# Nanobody variants against a DUF306 domain-containing protein

The target was a DUF306 domain-containing protein from Gemmatimonadota.

Target sequence: MKRLPQLLALAAVLACSDAPFAPTVENMAGDYTAHVLLTSDNAGAVDWIARGATLTLGLGRDGTTSGHLFVPGGGDGGSDLDADMAGVWLLVGGKVSFGQTADTFVRNMDFVPSQDRLSGDHTFDDGTRVRVVLTK

Starting nanobody, numbered sequentially along the chain: QVQLQESGGGLVQAGGSLRLSCAASGYTLSNDIVAWYRQAPGKEREFVAAINPNGDTNYADSVKGRFTISRDNAKNTVYLQMNSLKPEDTAVYYCAALPSRSYDKELYWGQGTQVTVSS

The two are predicted to dock like this:
Amino acid sequence: MKRLPQLLALAAVLACSDAPFAPTVENMAGDYTAHVLLTSDNAGAVDWIARGATLTLGLGRDGTTSGHLFVPGGGDGGSDLDADMAGVWLLVGGKVSFGQTADTFVRNMDFVPSQDRLSGDHTFDDGTRVRVVLTK
Amino acid sequence: QVQLQESGGGLVQAGGSLRLSCAASGYTLSNDIVAWYRQAPGKEREFVAAINPNGDTNYADSVKGRFTISRDNAKNTVYLQMNSLKPEDTAVYYCAALPSRSYDKELYWGQGTQVTVSS
Repeated sequence: MKRLPQLLALAAVLACSDAPFAPTVENMAGDYTAHVLLTSDNAGAVDWIARGATLTLGLGRDGTTSGHLFVPGGGDGGSDLDADMAGVWLLVGGKVSFGQTADTFVRNMDFVPSQDRLSGDHTFDDGTRVRVVLTK
Repeated sequence: QVQLQESGGGLVQAGGSLRLSCAASGYTLSNDIVAWYRQAPGKEREFVAAINPNGDTNYADSVKGRFTISRDNAKNTVYLQMNSLKPEDTAVYYCAALPSRSYDKELYWGQGTQVTVSS
């Protein structure tokens, strides 16, 4: 009976077809740490984590943020970038966006949420591409 | 000076409806993400709803199907329509504007509007 195996196969196909991760404020909240922070332009690429950069980013269920960004030698004129991550976050249109007092790449790009993960990949108007991955 | 003004709060019976407004002066909201948050006494502030410039929306699970966020760019105002209100919706409701442009802007919060839902 080919139809009975096809019904069981349809149930197995549905069981094997995992639902996409559905980000919510509750499941995205938590304390994230960056493991990837790359910049690149026409002159080449820099791995800032390898150079000692750190980014911690706490996403509160109340929509607030906390944490700290430090990028040695990544600021204007070769100075350090050192910023408080306090602000707000929103999950809208399948993206996570930040509004923070500190003007860094974090508030100026959108992040793609996935399970326990935030991923950003943005090319700014000056041609600099920033790629960042955070996990909790 | 950029200012956000919430209005439309009040006392309402359970099962009733209210519409909150978040109006901006000195600034155009059409390019911002606008969000509503609420805080009940003795609790942390929590996310309620957000809308982006494209009209995409997101809601907290506790309000899905009962609350609707919308934007009227001609009036420079964002609304929160709250239906089927419950006593647990009692809180101060705040709007916030999140600039989407890459230049330095302060985060903007309103002063809040009280919503009280009686049983």

All structures and binding effects described here were predicted, not measured.

## A35M and S102L

The A35M/S102L variant was predicted to be a far weaker binder than the starting nanobody, which remained the template. In CDR1, A35 had only grazed target L90, as S102 in CDR3 had grazed target N108. With two larger, hydrophobic side chains, the binder could not be placed reliably, so light contact may not have meant spare room.

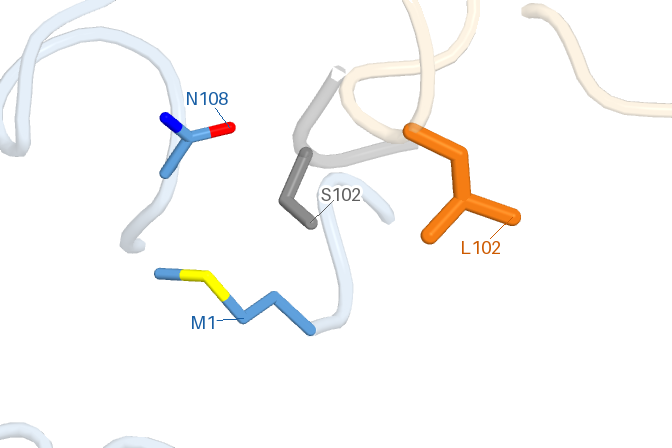
S102L near target M1 and N108, with the old side chain gray, the new one orange and target residues blue. Throughout, dashed lines are the polar contacts of just the one model drawn; only those that persist from model to model count as bonds in the text.

## D56L and L98S

Predicted affinity following D56L and L98S turned out much lower. D56 in CDR2 had rested on target G93, while L98 in CDR3 had covered target L90, S97, F98 and G99. No dependable pose emerged. A small, polar serine would cover that strand surface poorly, although D56L may also have contributed.

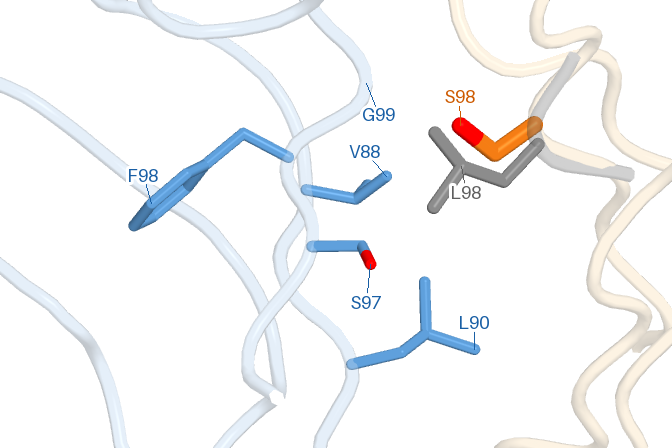
L98S beside target L90, S97, F98 and G99.

## Y103W and D104Y

Y103W and D104Y gave what was likely a far poorer binder than the template. Both original CDR3 residues had only brushed target R107. The bulkier aromatic pair offered more surface for packing, but the complex was too uncertain to show any new contacts.

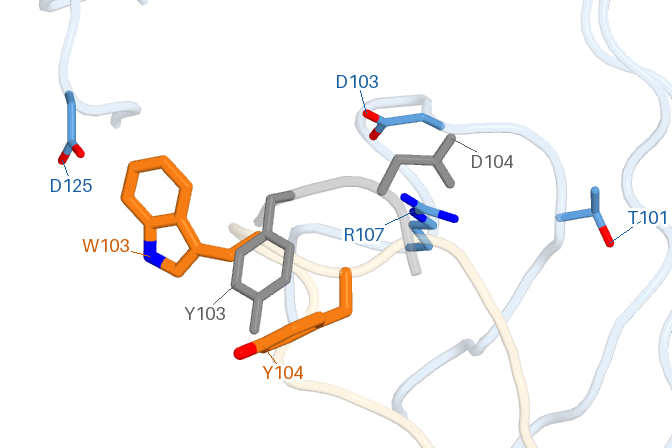
Y103W and D104Y near target T101, D103, R107 and D125.

## N58V and L98Q

The binder was modified through N58V and L98Q, and its predicted affinity fell sharply. N58 in CDR2 had hydrogen-bonded to the backbone of target L91 and packed against L91 and V92. Valine's side chain cannot make that bond, and glutamine put a polar amide in place of the binder's L98. Either could explain why the variant found no convincing placement.

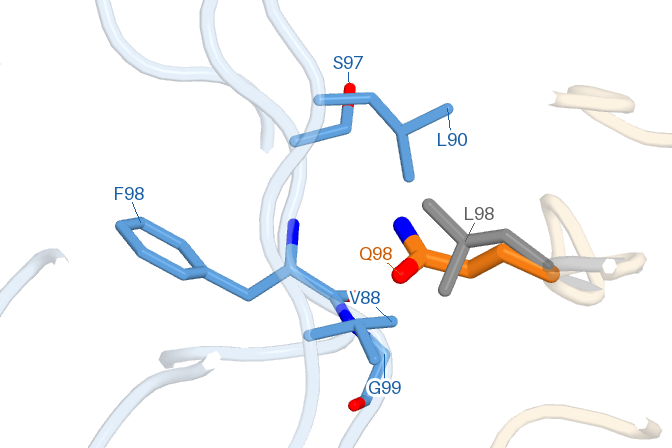
L98Q among target V88, L90, S97 and F98.

## Y103D and K105R

The Y103D/K105R variant was predicted to be a far stronger binder and became the template. The binder's Y103 and K105 had merely skimmed target R107. The new D103 hydrogen-bonded to target H122 and the backbone of D125, and packed against F124 and D125, despite sharing the latter's negative charge. R105 lay against target R107 and N108, hydrogen-bonded to both through its own backbone, and formed a salt bridge with target D110.

The framework contacts shifted too. Binder Y37 traded packing on target G63 for V88, while binder F47 left target V25 for L90 and gained a backbone-to-backbone hydrogen bond with D62. The new polar anchoring of CDR3 probably drove the gain, but neither swap was tested alone.

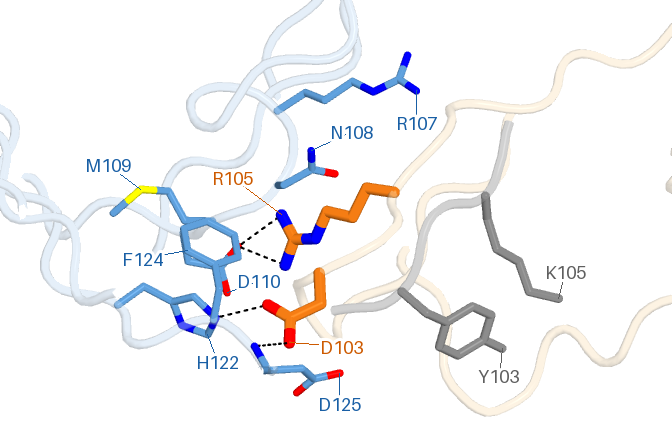
Y103D and K105R with target R107, N108, D110, H122, F124 and D125.

## I33F and S102Y

Computed affinity following I33F and S102Y turned out much lower than the new template's. I33 in CDR1 had touched target L90 and V92, whereas phenylalanine kept only V92. In this template S102 hydrogen-bonded to target H122. Tyrosine bonded to target D110 instead and packed against M109, D110 and H122. Its wider reach apparently did not make up for the lost contacts or the added bulk.

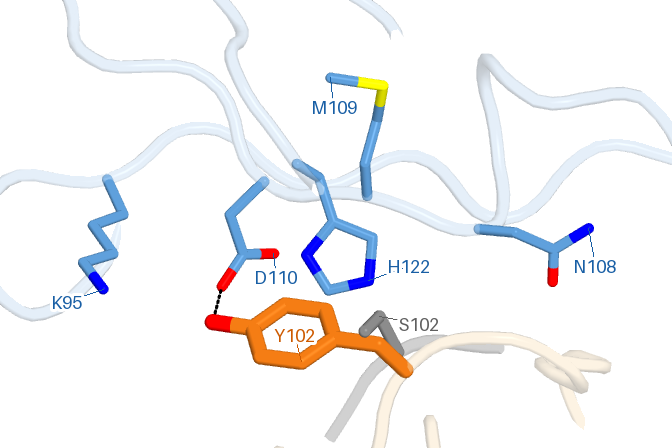
S102Y beside target M109, D110 and H122.

## D103L and R105K

D103L and R105K likely made a much poorer binder than the template, and no reliable pose was found. Leucine cannot reproduce aspartate's side-chain hydrogen bonds to target H122 and D125. Lysine kept the positive charge suited to target D110 but lacked arginine's broad guanidinium group. Either change could have loosened CDR3.

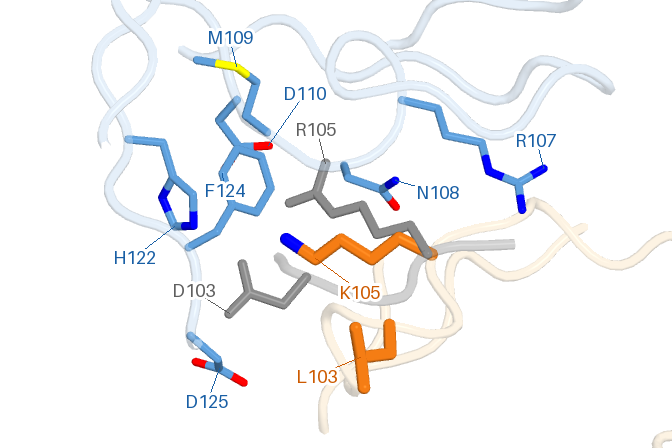
D103L and R105K near target R107, D110, H122 and D125.

## S100H and D103Y

With the swaps S100H and D103Y, modelled affinity fell steeply. Binder position 100 stayed at the fringe of target D110 with either side chain. Returning position 103 to tyrosine replaced the hydrogen bonds to target H122 and D125 with glancing contacts at N108 and D125. This suggested that the aspartate mattered even with R105 present, though a cost from histidine could not be excluded.

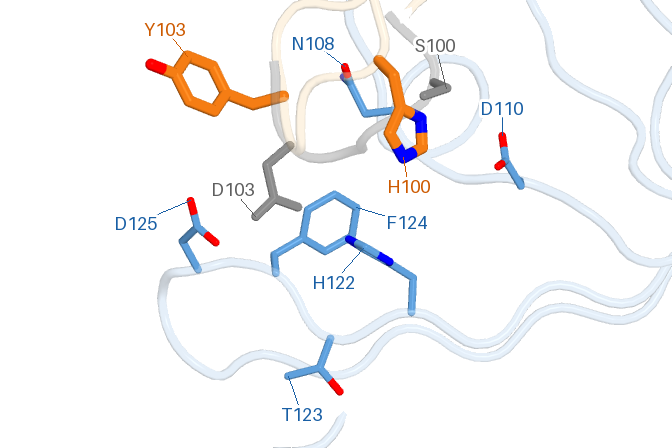
S100H and D103Y with target N108, D110, H122 and D125.

## I33H and L98N

The I33H/L98N variant was a far weaker binder than the template in the prediction. I33 had packed against target L90 and V92, and L98 against target L90 and S97. Both swaps put polar groups where aliphatic side chains had met a largely hydrophobic patch, a plausible reason that no clear binding mode emerged.

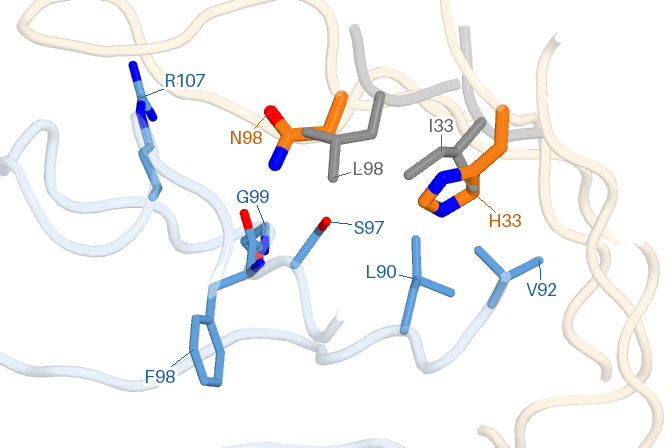
I33H and L98N near target L90, V92 and S97.

## N52Y and L98G

Expected affinity following N52Y and L98G came out far lower, with no trustworthy pose. N52 in CDR2 had sat against target V92, where a tyrosine ring may have been too large. Glycine removed the side chain that had met target L90 and S97, and may also have made the base of CDR3 more flexible.

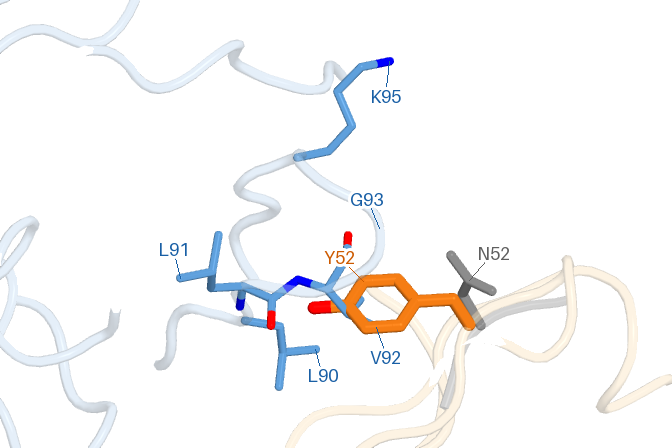
N52Y beside target L91, V92 and G93.

## S102N and R105W

S102N and R105W produced what was likely a much poorer binder. N102 held no lasting contact where serine had bonded to target H122. W105 packed against target Q100, T101 and R107, but without arginine's salt bridge and backbone hydrogen bonds. Elsewhere, binder Y37 lost target V88, binder D103 lost target F124, and binder F47 gave up its bond to target D62 and returned to V25. Aromatic packing seemed a poor substitute for the polar network.

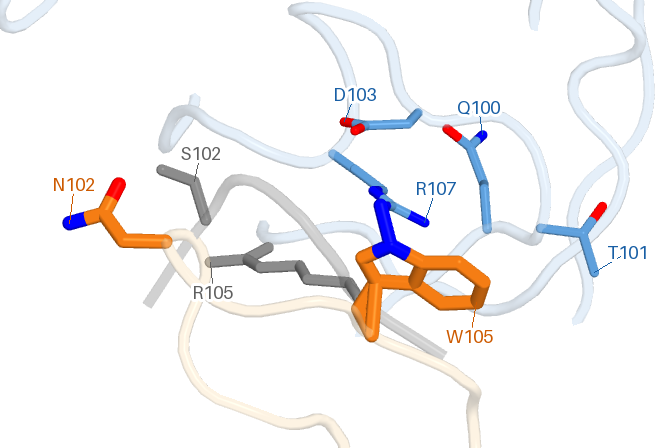
S102N and R105W with target Q100, T101 and R107.

## N52W and S102Q

The binder was altered through N52W and S102Q, and its predicted affinity dropped a long way. Both swaps enlarged compact residues, N52 against target V92 and S102 against target H122. Crowding was a possible cause, but the variant's position was too uncertain to confirm it.

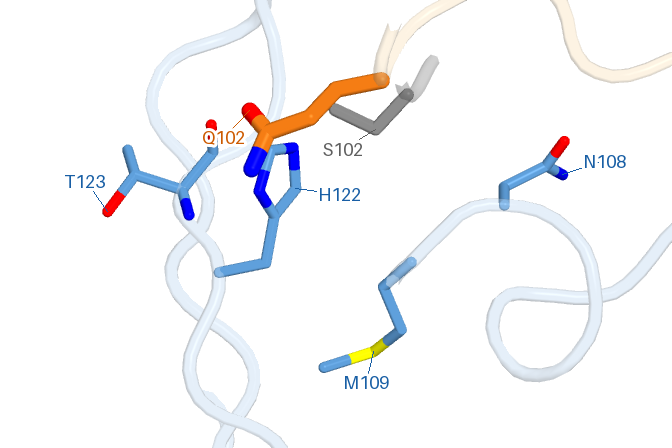
S102Q near target N108, M109, H122 and T123.

## D56W and D103W

The D56W/D103W variant was modelled as a far weaker binder than the template and had no settled pose. Large indole rings replaced short carboxylates, one beside target G93 and the other at target H122, F124 and D125. The second swap probably broke the hydrogen bonds there, and either ring may have been hard to accommodate.

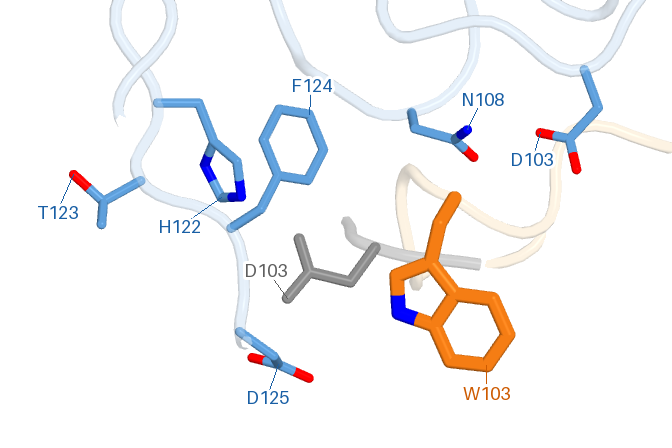
D103W beside target H122, F124 and D125.

## S102R and R105K

Predicted affinity following S102R and R105K turned out much lower. R102 lost serine's bond to target H122 and only grazed N108. K105 just brushed target R107, with no salt bridge to D110, and the binder's framework W109 came off target V88. Positive charge alone did not appear sufficient to hold the loop in place.

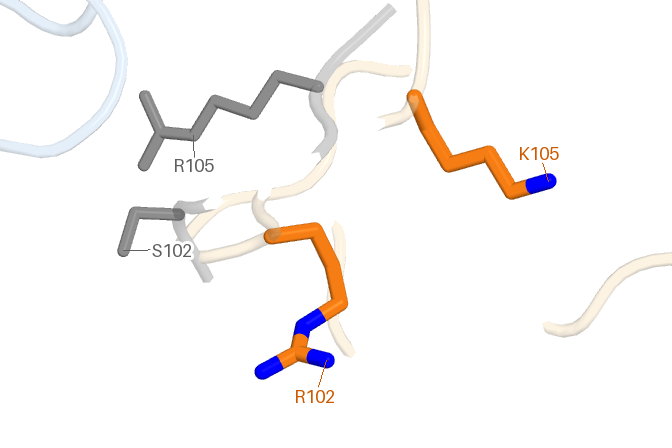
S102R and R105K, with no target residue near enough to be drawn.

## S102Q and R105Y

S102Q and R105Y likely left a far poorer binder than the template. Glutamine lengthened the side chain that had bonded to target H122, and neutral tyrosine could not form a salt bridge with target D110. Without a reliable complex, the share of each swap stayed unclear.

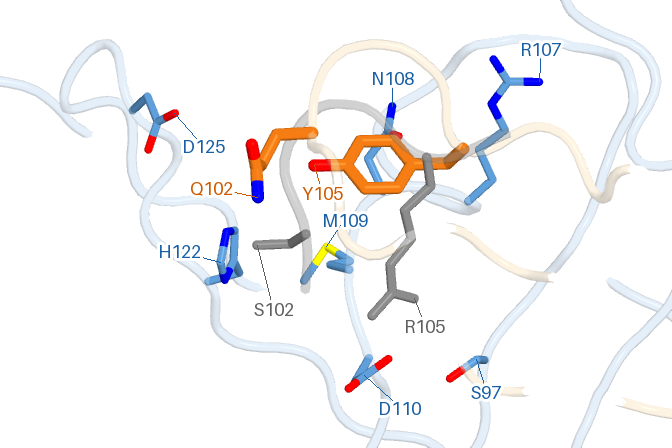
S102Q and R105Y near target R107, N108, D110 and H122.

## N58Y and D103S

Once the binder carried N58Y and D103S, its computed affinity fell heavily, and it could not be positioned with confidence. Tyrosine removed the amide that had bonded to the backbone of target L91. Serine, though polar, may have been too short to span target H122 and D125 as aspartate had.

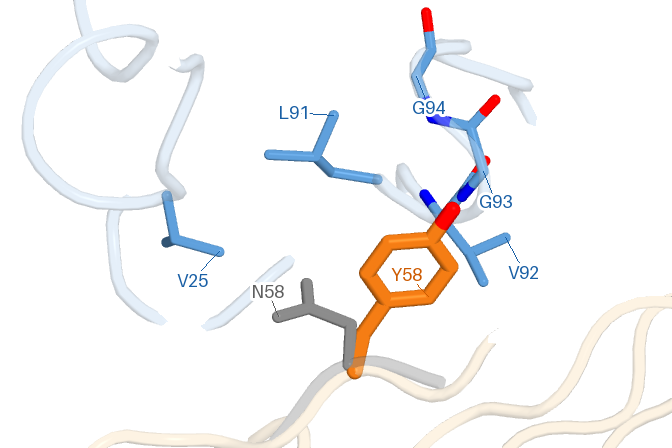
N58Y beside target V25, L91 and V92.

## T57G and R105Y

The T57G/R105Y variant was predicted to bind far more weakly than the template, with no dependable placement. T57 in CDR2 had made little contact with target V92, so losing arginine's pairing with target D110 was the more obvious explanation. Glycine could also have unsettled CDR2.

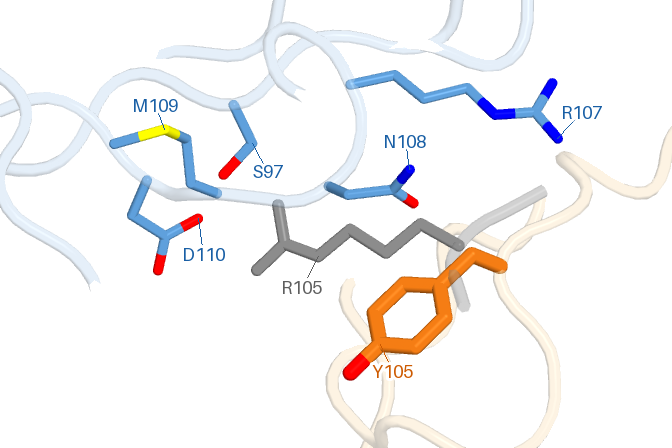
R105Y with target R107, N108, M109 and D110.

## P99V and E106T

Predicted affinity following P99V and E106T turned out higher, and this variant became the template. Neither proline nor valine at binder position 99 held a steady contact, and position 106 only skimmed target R107 before and after. Nearby, binder L98 exchanged target L90 for F98, and binder S102 gained a hydrogen bond to target D125. The swapped residues' own contacts did not explain the gain, which may have come from a change in CDR3 shape.

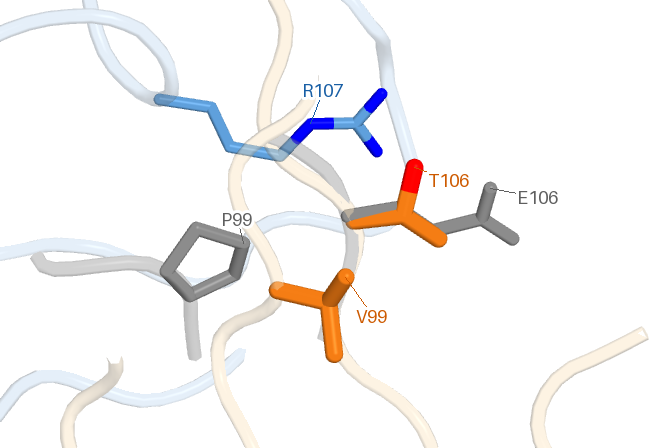
P99V and E106T with target R107.

## The best design and what the target wants

The best design carried P99V, Y103D, K105R and E106T. It had a confidently modelled interface and was predicted to bind far more strongly than the starting nanobody.

Final sequence: QVQLQESGGGLVQAGGSLRLSCAASGYTLSNDIVAWYRQAPGKEREFVAAINPNGDTNYADSVKGRFTISRDNAKNTVYLQMNSLKPEDTAVYYCAALVSRSDDRTLYWGQGTQVTVSS

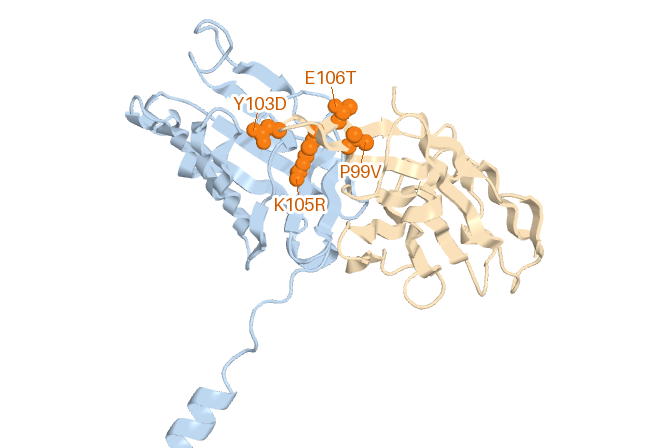
The whole final complex, with the target pale blue, the binder pale orange and the side chains changed from the start as orange spheres.

The predictions favored a polar CDR3 with specific side chains. Arginine at binder position 105 paired with target D110, lay along R107 and N108, and bonded to the M109 backbone. Aspartate at binder position 103 met target F124 and the D125 backbone, and a small serine at 102 bonded to target H122 or, finally, D125. Valine at 99 and threonine at 106 were favored as a pair, probably indirectly.

Along the target's strands, the favored designs kept hydrophobic packing. In the final complex, binder I33 met target V92, binder L98 met target F98, and binder Y37, F47, L107 and W109 between them covered target V88 and L90. Compact polar residues in CDR2, namely N52, D56 and N58, lined target L91 to G93, with N58 bonding to the backbone.

The predictions disfavored variants with polar residues or glycine at binder position 98, aromatic rings at 33, 52, 56 or 58, larger residues at 102, or replacements for the binder's D103 or R105, even lysine for arginine. Every variant combined two swaps, so these single-position preferences remained inferences.